# Nanobody design against a bacterial ferritin-like protein

Target, a bacterial ferritin-like domain-containing protein: MSLDHPRLVDSLRKAYSAEKAASFAYIGHAASLKDPREKAAVQRIEQDEWDHRRNVLEIMRRHDIEVSRWYEIKYHVIGKLLGLSCHLIGRFMPYFFAGRLESGNVCEYFVMIRYFHELDITEHDEMLYEMGIREKEHEVHFLDLVRDARWFPLFERIFSWGDRKSFNDVDLEDRRPVARSDRYCARYRSSRR

Starting nanobody (VHH): DVQLVESGGGLVHPGGSLRLSCAASGRTFGRWASGWFRQAPGKDREFVAAIRLSGVFKYYADSVQGRFTISRDNDKNSVYLQMNSLKPEDTAVYYCAADEFGLRLRSVEDVDYWGRGTQVTVSS

Predicted structure:
Amino acid sequence: MSLDHPRLVDSLRKAYSAEKAASFAYIGHAASLKDPREKAAVQRIEQDEWDHRRNVLEIMRRHDIEVSRWYEIKYHVIGKLLGLSCHLIGRFMPYFFAGRLESGNVCEYFVMIRYFHELDITEHDEMLYEMGIREKEHEVHFLDLVRDARWFPLFERIFSWGDRKSFNDVDLEDRRPVARSDRYCARYRSSRR
Amino acid sequence: DVQLVESGGGLVHPGGSLRLSCAASGRTFGRWASGWFRQAPGKDREFVAAIRLSGVFKYYADSVQGRFTISRDNDKNSVYLQMNSLKPEDTAVYYCAADEFGLRLRSVEDVDYWGRGTQVTVSS
Repeated sequence: MSLDHPRLVDSLRKAYSAEKAASFAYIGHAASLKDPREKAAVQRIEQDEWDHRRNVLEIMRRHDIEVSRWYEIKYHVIGKLLGLSCHLIGRFMPYFFAGRLESGNVCEYFVMIRYFHELDITEHDEMLYEMGIREKEHEVHFLDLVRDARWFPLFERIFSWGDRKSFNDVDLEDRRPVARSDRYCARYRSSRR
Repeated sequence: DVQLVESGGGLVHPGGSLRLSCAASGRTFGRWASGWFRQAPGKDREFVAAIRLSGVFKYYADSVQGRFTISRDNDKNSVYLQMNSLKPEDTAVYYCAADEFGLRLRSVEDVDYWGRGTQVTVSS
């Protein structure tokens, strides 16, 4: 069933390709790490990103949305470059920017729930919510690895991680996925302006 | 440096309920994956249930699906296993388990830290 929602269609196409970029970046990141336990954790996060890519494709196929060849090329290149850079920029920067990027990704999936509801479609609510929560888990993991580093206050001042640094910021008790996404993401949208 | 302390084990009649608790301490702030494994007499240690740091993603062995419920309280670094409709086959030593990086806990090979175990006995 085709969707009459250009912003949602674009968001799905971007997310599909961006998950490949994230996966490639985490492959490079894991390869750059010396600690076997840190490496294994990043590899587990990489697997979550491949699962998200598969889930997004399932949604796209459900609604006859074609993969964007432009986004696939763009994000393929970005992912490879980010992965390579992990070998060059030390330990702190890959963790900081991974967490900051994950912080933004939470709302990308939550906002898709609202877009689908504008079309009276609710069948993807739980999958999209779970993907957003999984991105939040990644964010908190990376934040905990860097929040006590000496460079964190400086990078936070320059690049701004955002206000939402705890799982308590996500209202898990609200049964309405749209209400959850709107409350969580309202401040995020404000800070992006 | 994670230390895991289990509690709540005991003797119960078939069909009864028990609630196991596991408190974690150390430098992790509730970002670790947590779960429960069990070892019956004469058997290998087996996976029972796991929960990721968010509390949203929960995983259960087929043998306990629908009867056991895992939950967590990140403020207390604690994980709970509510065991309902207990059967004699559930008799085992139950071990709290954690992965320090908190992302996956499905098999014995994934476990970074073990608790000392708590005995659960289901008998008439």

The site is mostly helical and rich in charged residues. The nanobody's CDR2 covers the target's Glu130, Ile133, Arg134, Glu137 and Phe167. CDR3 lies against the stretch from Arg37 to Ile45 and against His141 and Leu145, while CDR1 reaches Asp144. Residues are numbered sequentially along each chain, not by an antibody scheme.

All structures and binding changes here are computed, not measured in the lab. Each step substitutes binder residues in the current lead, the best design so far, and is compared with it.

## 1. Phe101→Gly

Predicted binding after Phe101→Gly is worse than that of the current lead. In CDR3, Phe101 rests against the target's Arg37, Glu38, Ala41, His141 and Leu145, and its backbone hydrogen-bonds to His141. The glycine variant has no reliable pose, suggesting that this version of the loop depends on the ring.

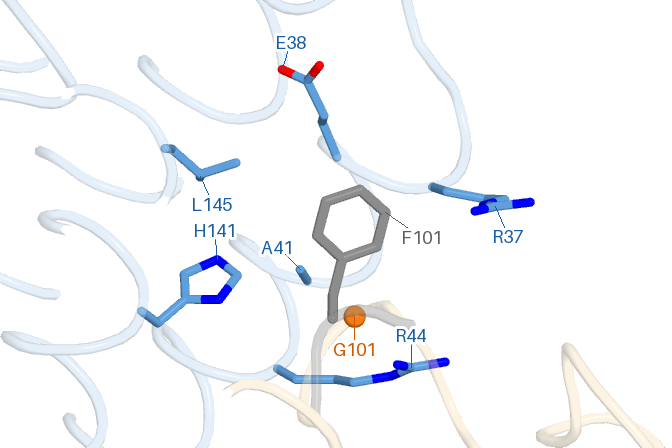
Phe101→Gly superposed on the earlier pose near target Arg37, Ala41 and His141, with the old side chain gray, the new one orange and target residues blue. Throughout, dashed lines are the polar contacts of just the one model drawn; only those that persist from model to model count as bonds in the text.

## 2. Phe101→Asn

Incorporating Phe101→Asn is predicted to reduce affinity, and the binder cannot be placed with confidence. Asparagine is smaller and polar, so it is probably a poor stand-in for a ring lying against the target's Ala41 and Leu145.

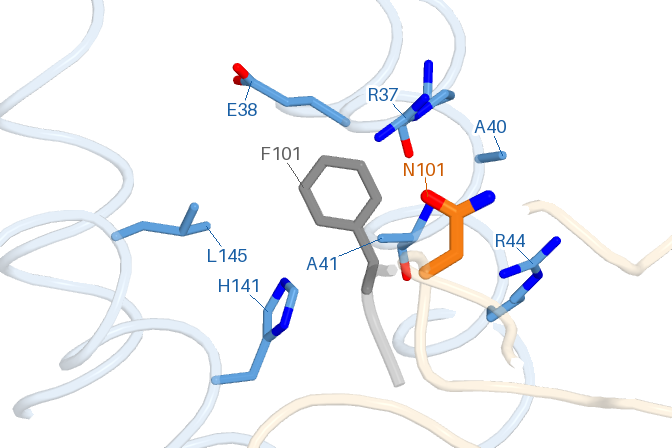
Phe101→Asn superposed on the earlier pose, beside target Arg37, Glu38, Ala41 and His141.

## 3. Arg31→Tyr/Ser54→Asp

Given Arg31→Tyr/Ser54→Asp, the model expects diminished binding. Arg31 in CDR1 forms a salt bridge with the target's Asp144, and Ser54 in CDR2 hydrogen-bonds to Glu137 through both side chain and backbone. The pair removes that bridge and would put a negative charge beside Glu137. The resulting pose is uncertain, and either change could be responsible.

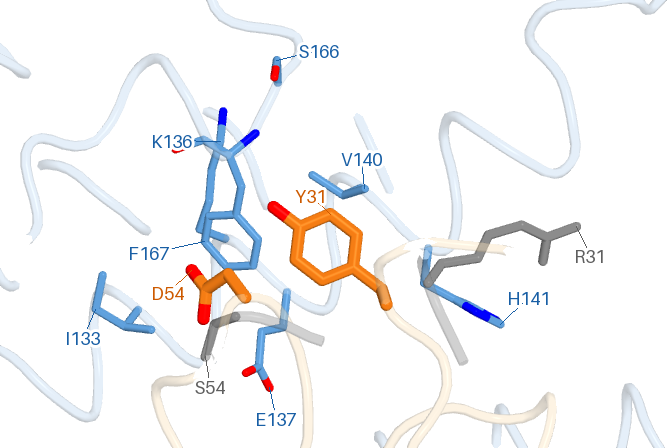
Arg31→Tyr/Ser54→Asp superposed on the earlier pose, with target Glu137, Val140, His141 and Phe167.

## 4. Phe57→Trp

Phe57→Trp probably impairs binding, according to the prediction. Phe57 in CDR2 lies across the target's Ile133 and the side chains of Glu130, Arg134 and Glu137. Tryptophan keeps the aromatic character but yields no dependable pose, perhaps because its larger ring fits this surface poorly.

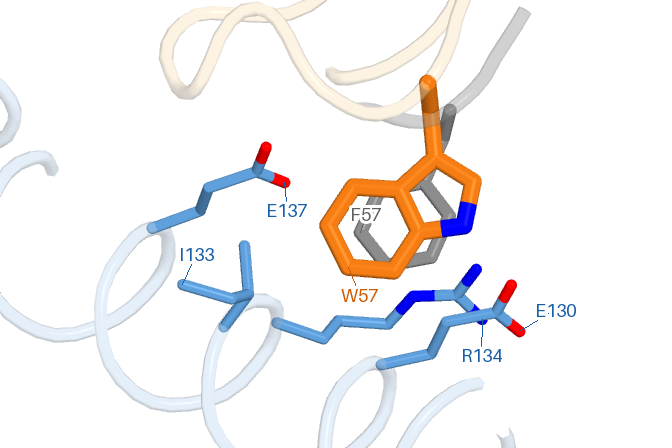
Phe57→Trp with target Glu130, Ile133, Arg134 and Glu137.

## 5. Arg52→Lys

Modelled binding after Arg52→Lys is weaker than that of the current lead. Arg52 in CDR2 forms salt bridges with the target's Asp48 and Glu137, despite the like charge of Arg134 nearby. Lysine keeps the charge, yet its pose is unresolved. Engaging both acids likely takes arginine's reach and broad guanidinium group.

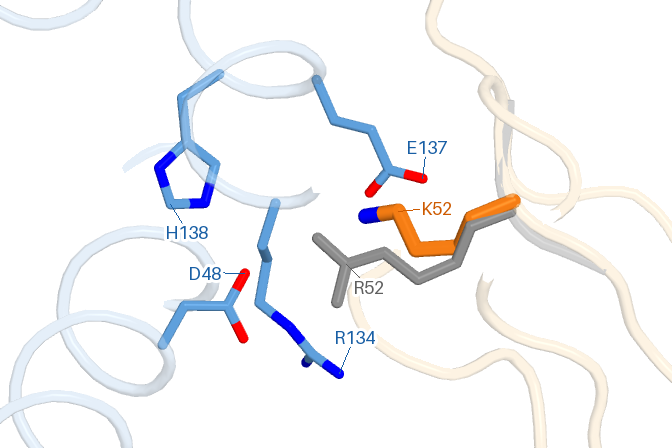
Arg52→Lys superposed on the earlier pose, among target Asp48, Arg134 and Glu137.

## 6. Asp99→Glu

Incorporating Asp99→Glu is not expected to alter affinity appreciably. Asp99 in CDR3 has no stable contact with the target, whereas the longer glutamate forms a salt bridge with Arg44. Desolvating and ordering the charged side chains may cancel the benefit. The starting design remains the current lead.

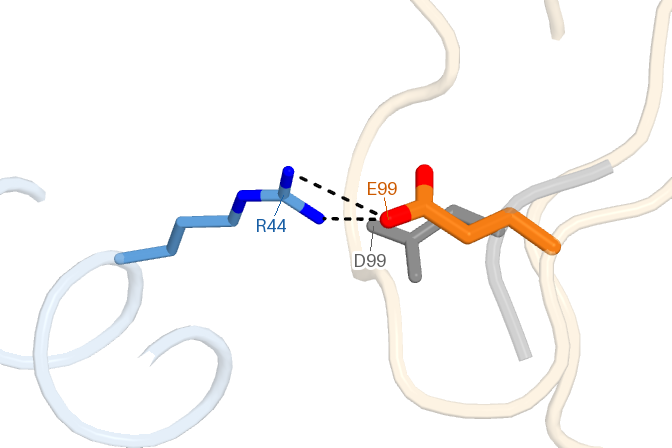
Asp99→Glu with target Arg44.

## 7. Arg52→Leu

With Arg52→Leu, the model expects binding to decline. Leucine would remove the repulsion from the target's Arg134, but it cannot pair with Asp48 or Glu137, and no convincing pose emerges. Together with the lysine result, this suggests that the position needs arginine's shape as well as its charge.

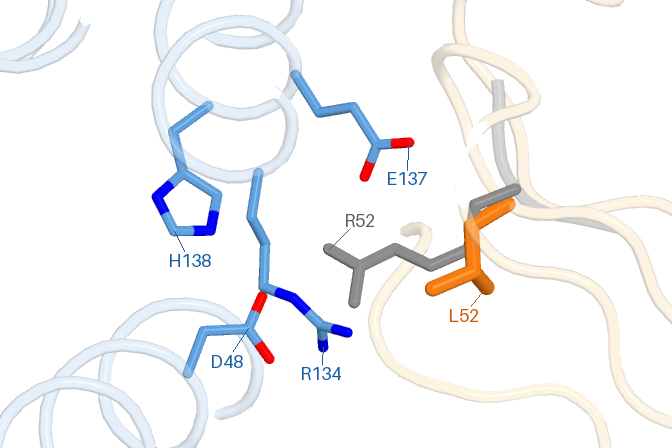
Arg52→Leu superposed on the earlier pose, among target Asp48, Arg134 and Glu137.

## 8. Phe57→Lys/Phe101→Leu

Phe57→Lys/Phe101→Leu is predicted to impair binding. Both rings are lost and the placement becomes unreliable. Lysine would bring a positive charge near the target's Ile133 and Arg134, while leucine offers less surface to the patch around Ala41 and Leu145. Their effects cannot be separated.

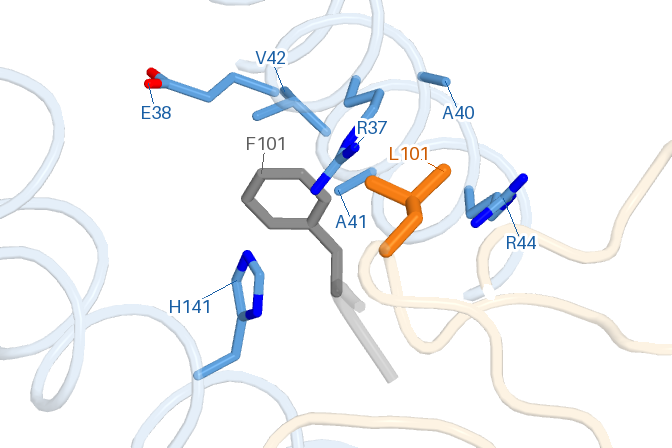
Phe101→Leu superposed on the earlier pose, beside target Arg37, Glu38, Ala41 and His141.

## 9. Leu53→Tyr

Computed binding after Leu53→Tyr falls below that of the current lead. Leu53 in CDR2 nestles against the target's Glu137 and Phe167. Tyrosine could in principle stack with Phe167, but the variant has no settled pose. The longer, rigid side chain may be hard to accommodate.

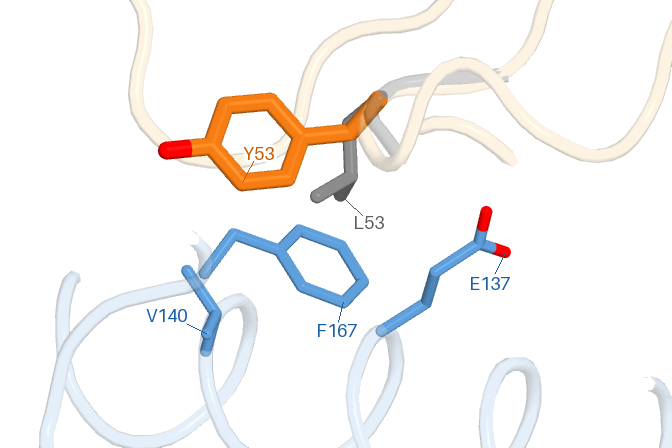
Leu53→Tyr superposed on the earlier pose, near target Glu137, Val140 and Phe167.

## 10. Ser54→Lys

Incorporating Ser54→Lys is expected to lower affinity. A positive charge looks like a match for the target's Glu137, but serine already hydrogen-bonds to it at close range while touching Phe167. The lysine variant cannot be placed reliably, which suggests that a small hydrogen-bonding group matters more here than charge.

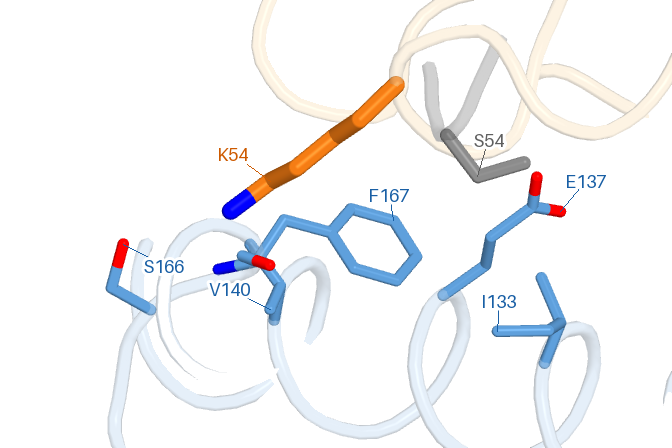
Ser54→Lys superposed on the earlier pose, near target Ile133, Glu137 and Phe167.

## 11. Phe57→Gln

Given Phe57→Gln, the model expects poorer binding and finds no trustworthy pose. Glutamine could hydrogen-bond to the charged target residues nearby. However, the binder seems to use this patch as a nonpolar surface, formed by Ile133 and the carbon stems of its neighbours.

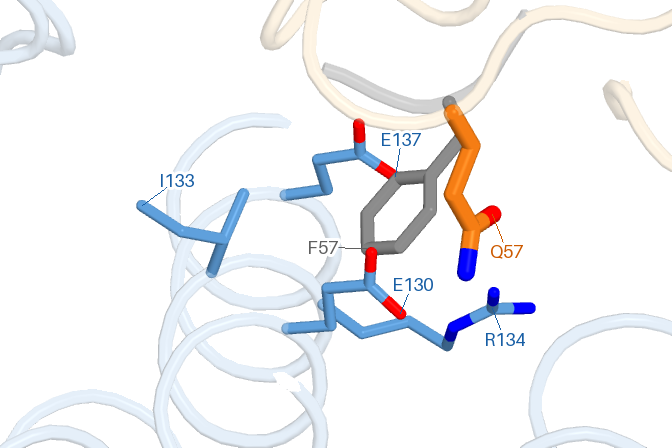
Phe57→Gln superposed on the earlier pose, with target Glu130, Ile133, Arg134 and Glu137.

## 12. Glu100→Gln/Asp110→Trp

Glu100→Gln/Asp110→Trp probably weakens binding in the model, and the pose becomes uncertain. In CDR3, Glu100 only grazes the target's Arg37 and Asp110 has no lasting contact, so the contacts do not explain the loss. Removing negative charge near the target's arginines, or disturbing the loop, could contribute.

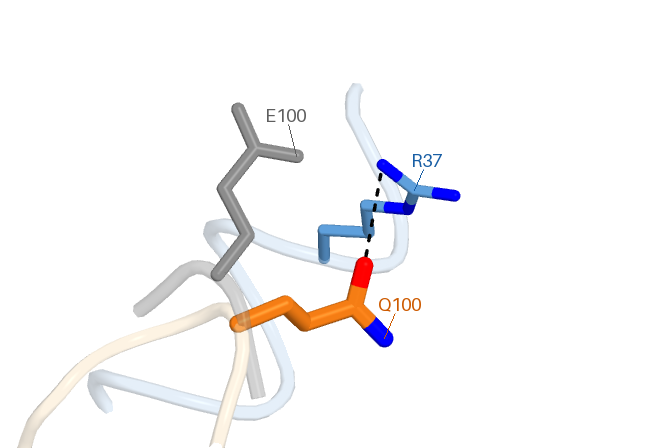
Glu100→Gln with target Arg37.

## 13. Asp112→Ser

Predicted binding after Asp112→Ser is better than that of the current lead. Asp112 in CDR3 only brushes the target's Arg37, whereas serine hydrogen-bonds to it. Elsewhere in the loop, the backbone of Arg104 gains a hydrogen bond to the target's Arg44, and Asp110 gains a salt bridge to the same residue. The benefit may therefore come partly from CDR3 settling differently. This variant becomes the current lead.

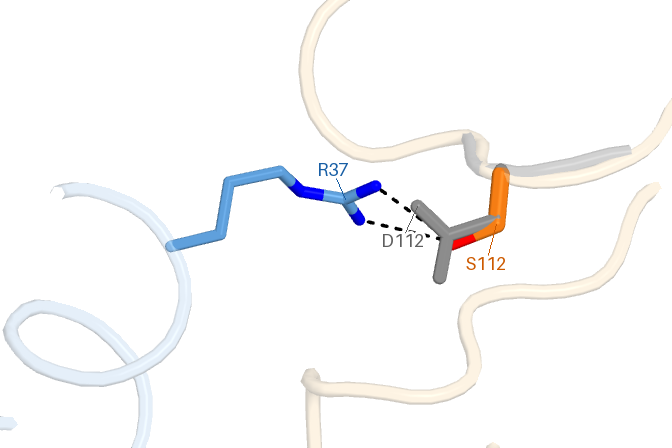
Asp112→Ser with target Arg37, the two designs superposed.

## 14. Phe57→Ile/Leu103→Phe

Incorporating Phe57→Ile/Leu103→Phe is predicted to leave affinity about the same. Ile57 keeps contact with the target's Ile133 and Arg134 but gives up Glu130 and Glu137. In CDR3, Phe103 retains leucine's contacts with Ile45 and His141 and adds Glu137 and His138. The binder's Glu100 also gains a salt bridge to Arg37, while Arg104 loses its backbone hydrogen bond. Gains and losses may balance, and neither substitution is kept.

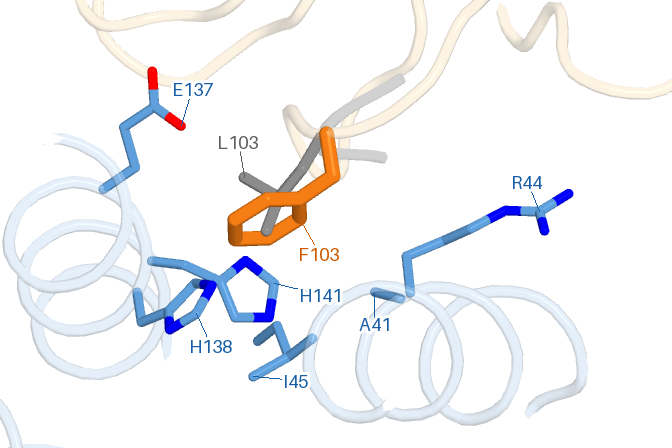
Leu103→Phe with target Ile45, Glu137, His138 and His141.

## 15. Phe101→Gly

Given Phe101→Gly, now on the Ser112 background, the model expects greatly diminished binding. In the current lead, the ring rests on the target's Arg37, Glu38 and Leu145. Without it there is again no reliable pose, so Ser112 does not appear to compensate for its loss.

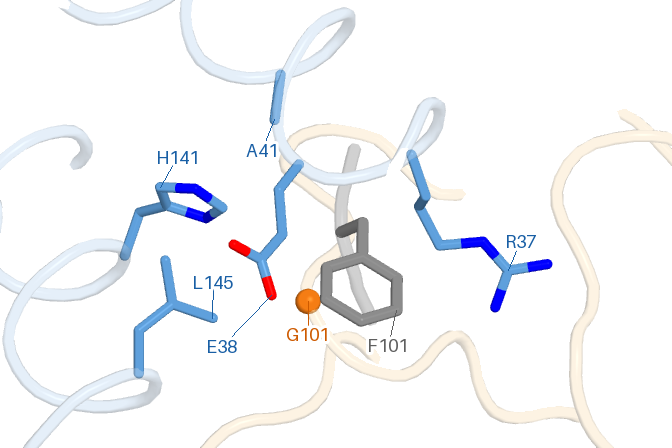
Phe101→Gly with target Arg37, Glu38, Ala41, His141 and Leu145.

## 16. Arg104→Gly

Arg104→Gly probably improves binding, as modelled. Arg104 in CDR3 lies against the target's Arg44 and hydrogen-bonds to it through the backbone, whereas glycine makes only glancing contact. Removing a positive charge beside Arg44, or freeing the loop, may outweigh that loss. In this variant, Phe101 also regains its contacts with Ala41 and His141. It becomes the current lead.

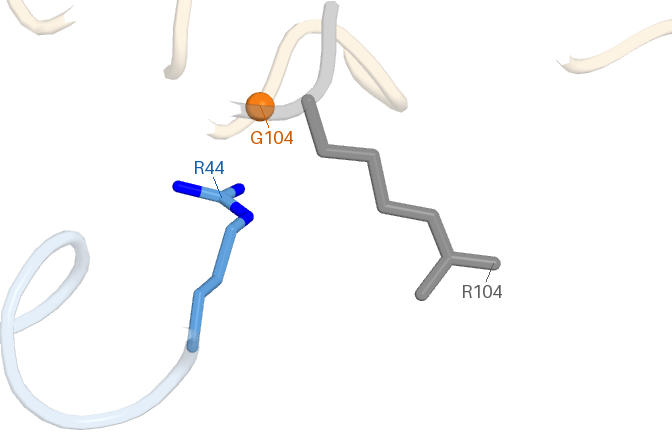
Arg104→Gly with target Arg44.

## 17. Phe29→Tyr/Phe101→Gly

Predicted binding after Phe29→Tyr/Phe101→Gly is far better than that of the current lead, and both substitutions are kept. In CDR1, Phe29 has no steady target contact, and tyrosine only skims Asp144 and Asp148. Gly101 gives up the ring's packing and the backbone hydrogen bond, keeping just a light touch on His141.

The pose shifts, and the binder's Glu100 now lies against Arg37 and Ala41, part of the surface the ring had covered. The Arg31–Asp144 and Asp110–Arg44 salt bridges (binder residue first) are lost, as is Leu53's contact with Glu137.

These contacts alone do not explain so large a gain. Gly101 fares poorly in steps 1 and 15, so Tyr29, Gly104 or both may enable an arrangement that no longer needs the ring. Neither substitution is tested alone on this background, so neither can take the credit.

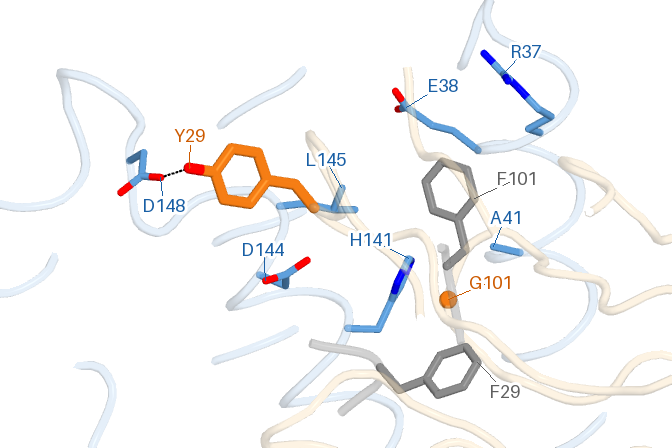
Phe29→Tyr/Phe101→Gly with target Arg37, Ala41, His141, Asp144 and Asp148.

## The final design

The best design overall carries Phe29→Tyr/Phe101→Gly/Arg104→Gly/Asp112→Ser. It has a confidently modelled interface and is predicted to bind far better than the start.

Final sequence: DVQLVESGGGLVHPGGSLRLSCAASGRTYGRWASGWFRQAPGKDREFVAAIRLSGVFKYYADSVQGRFTISRDNDKNSVYLQMNSLKPEDTAVYYCAADEGGLGLRSVEDVSYWGRGTQVTVSS

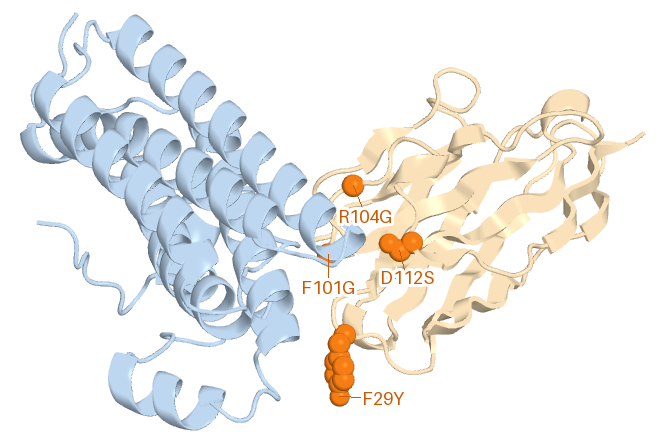
The final complex, with the target pale blue, the binder pale orange and the side chains that differ from the start shown as orange spheres.

## What this target wants

The predictions favor keeping CDR2 as the anchor around the target's Glu137. That means arginine at binder position 52 to bridge Asp48 and Glu137, and a small hydrogen-bonding serine at 54. Nonpolar side chains complete the anchor, with Leu53 against Val140 and Phe167, and Val56 and Phe57 against Ile133. Isoleucine at 57 is tolerated, at least alongside Phe103.

Facing the target's Arg37 and Arg44, the predictions favor a CDR3 with serine at 112 and glycine in place of arginine at 104. In the final model, Asp99 pairs with Arg44, Glu100 and Ser112 rest on Arg37, and Leu103 covers Ala41, Arg44 and Ile45. CDR1 adds a backbone hydrogen bond from Gly30 to Asp144.

The changes to avoid are lysine or leucine at 52, larger aromatics at 53 or 57, lysine at 54 and glutamine at 57. Position 101 depends on context: the predictions favor phenylalanine in the earlier designs, and glycine only in the shifted pose that comes with Tyr29, Gly104 and Ser112.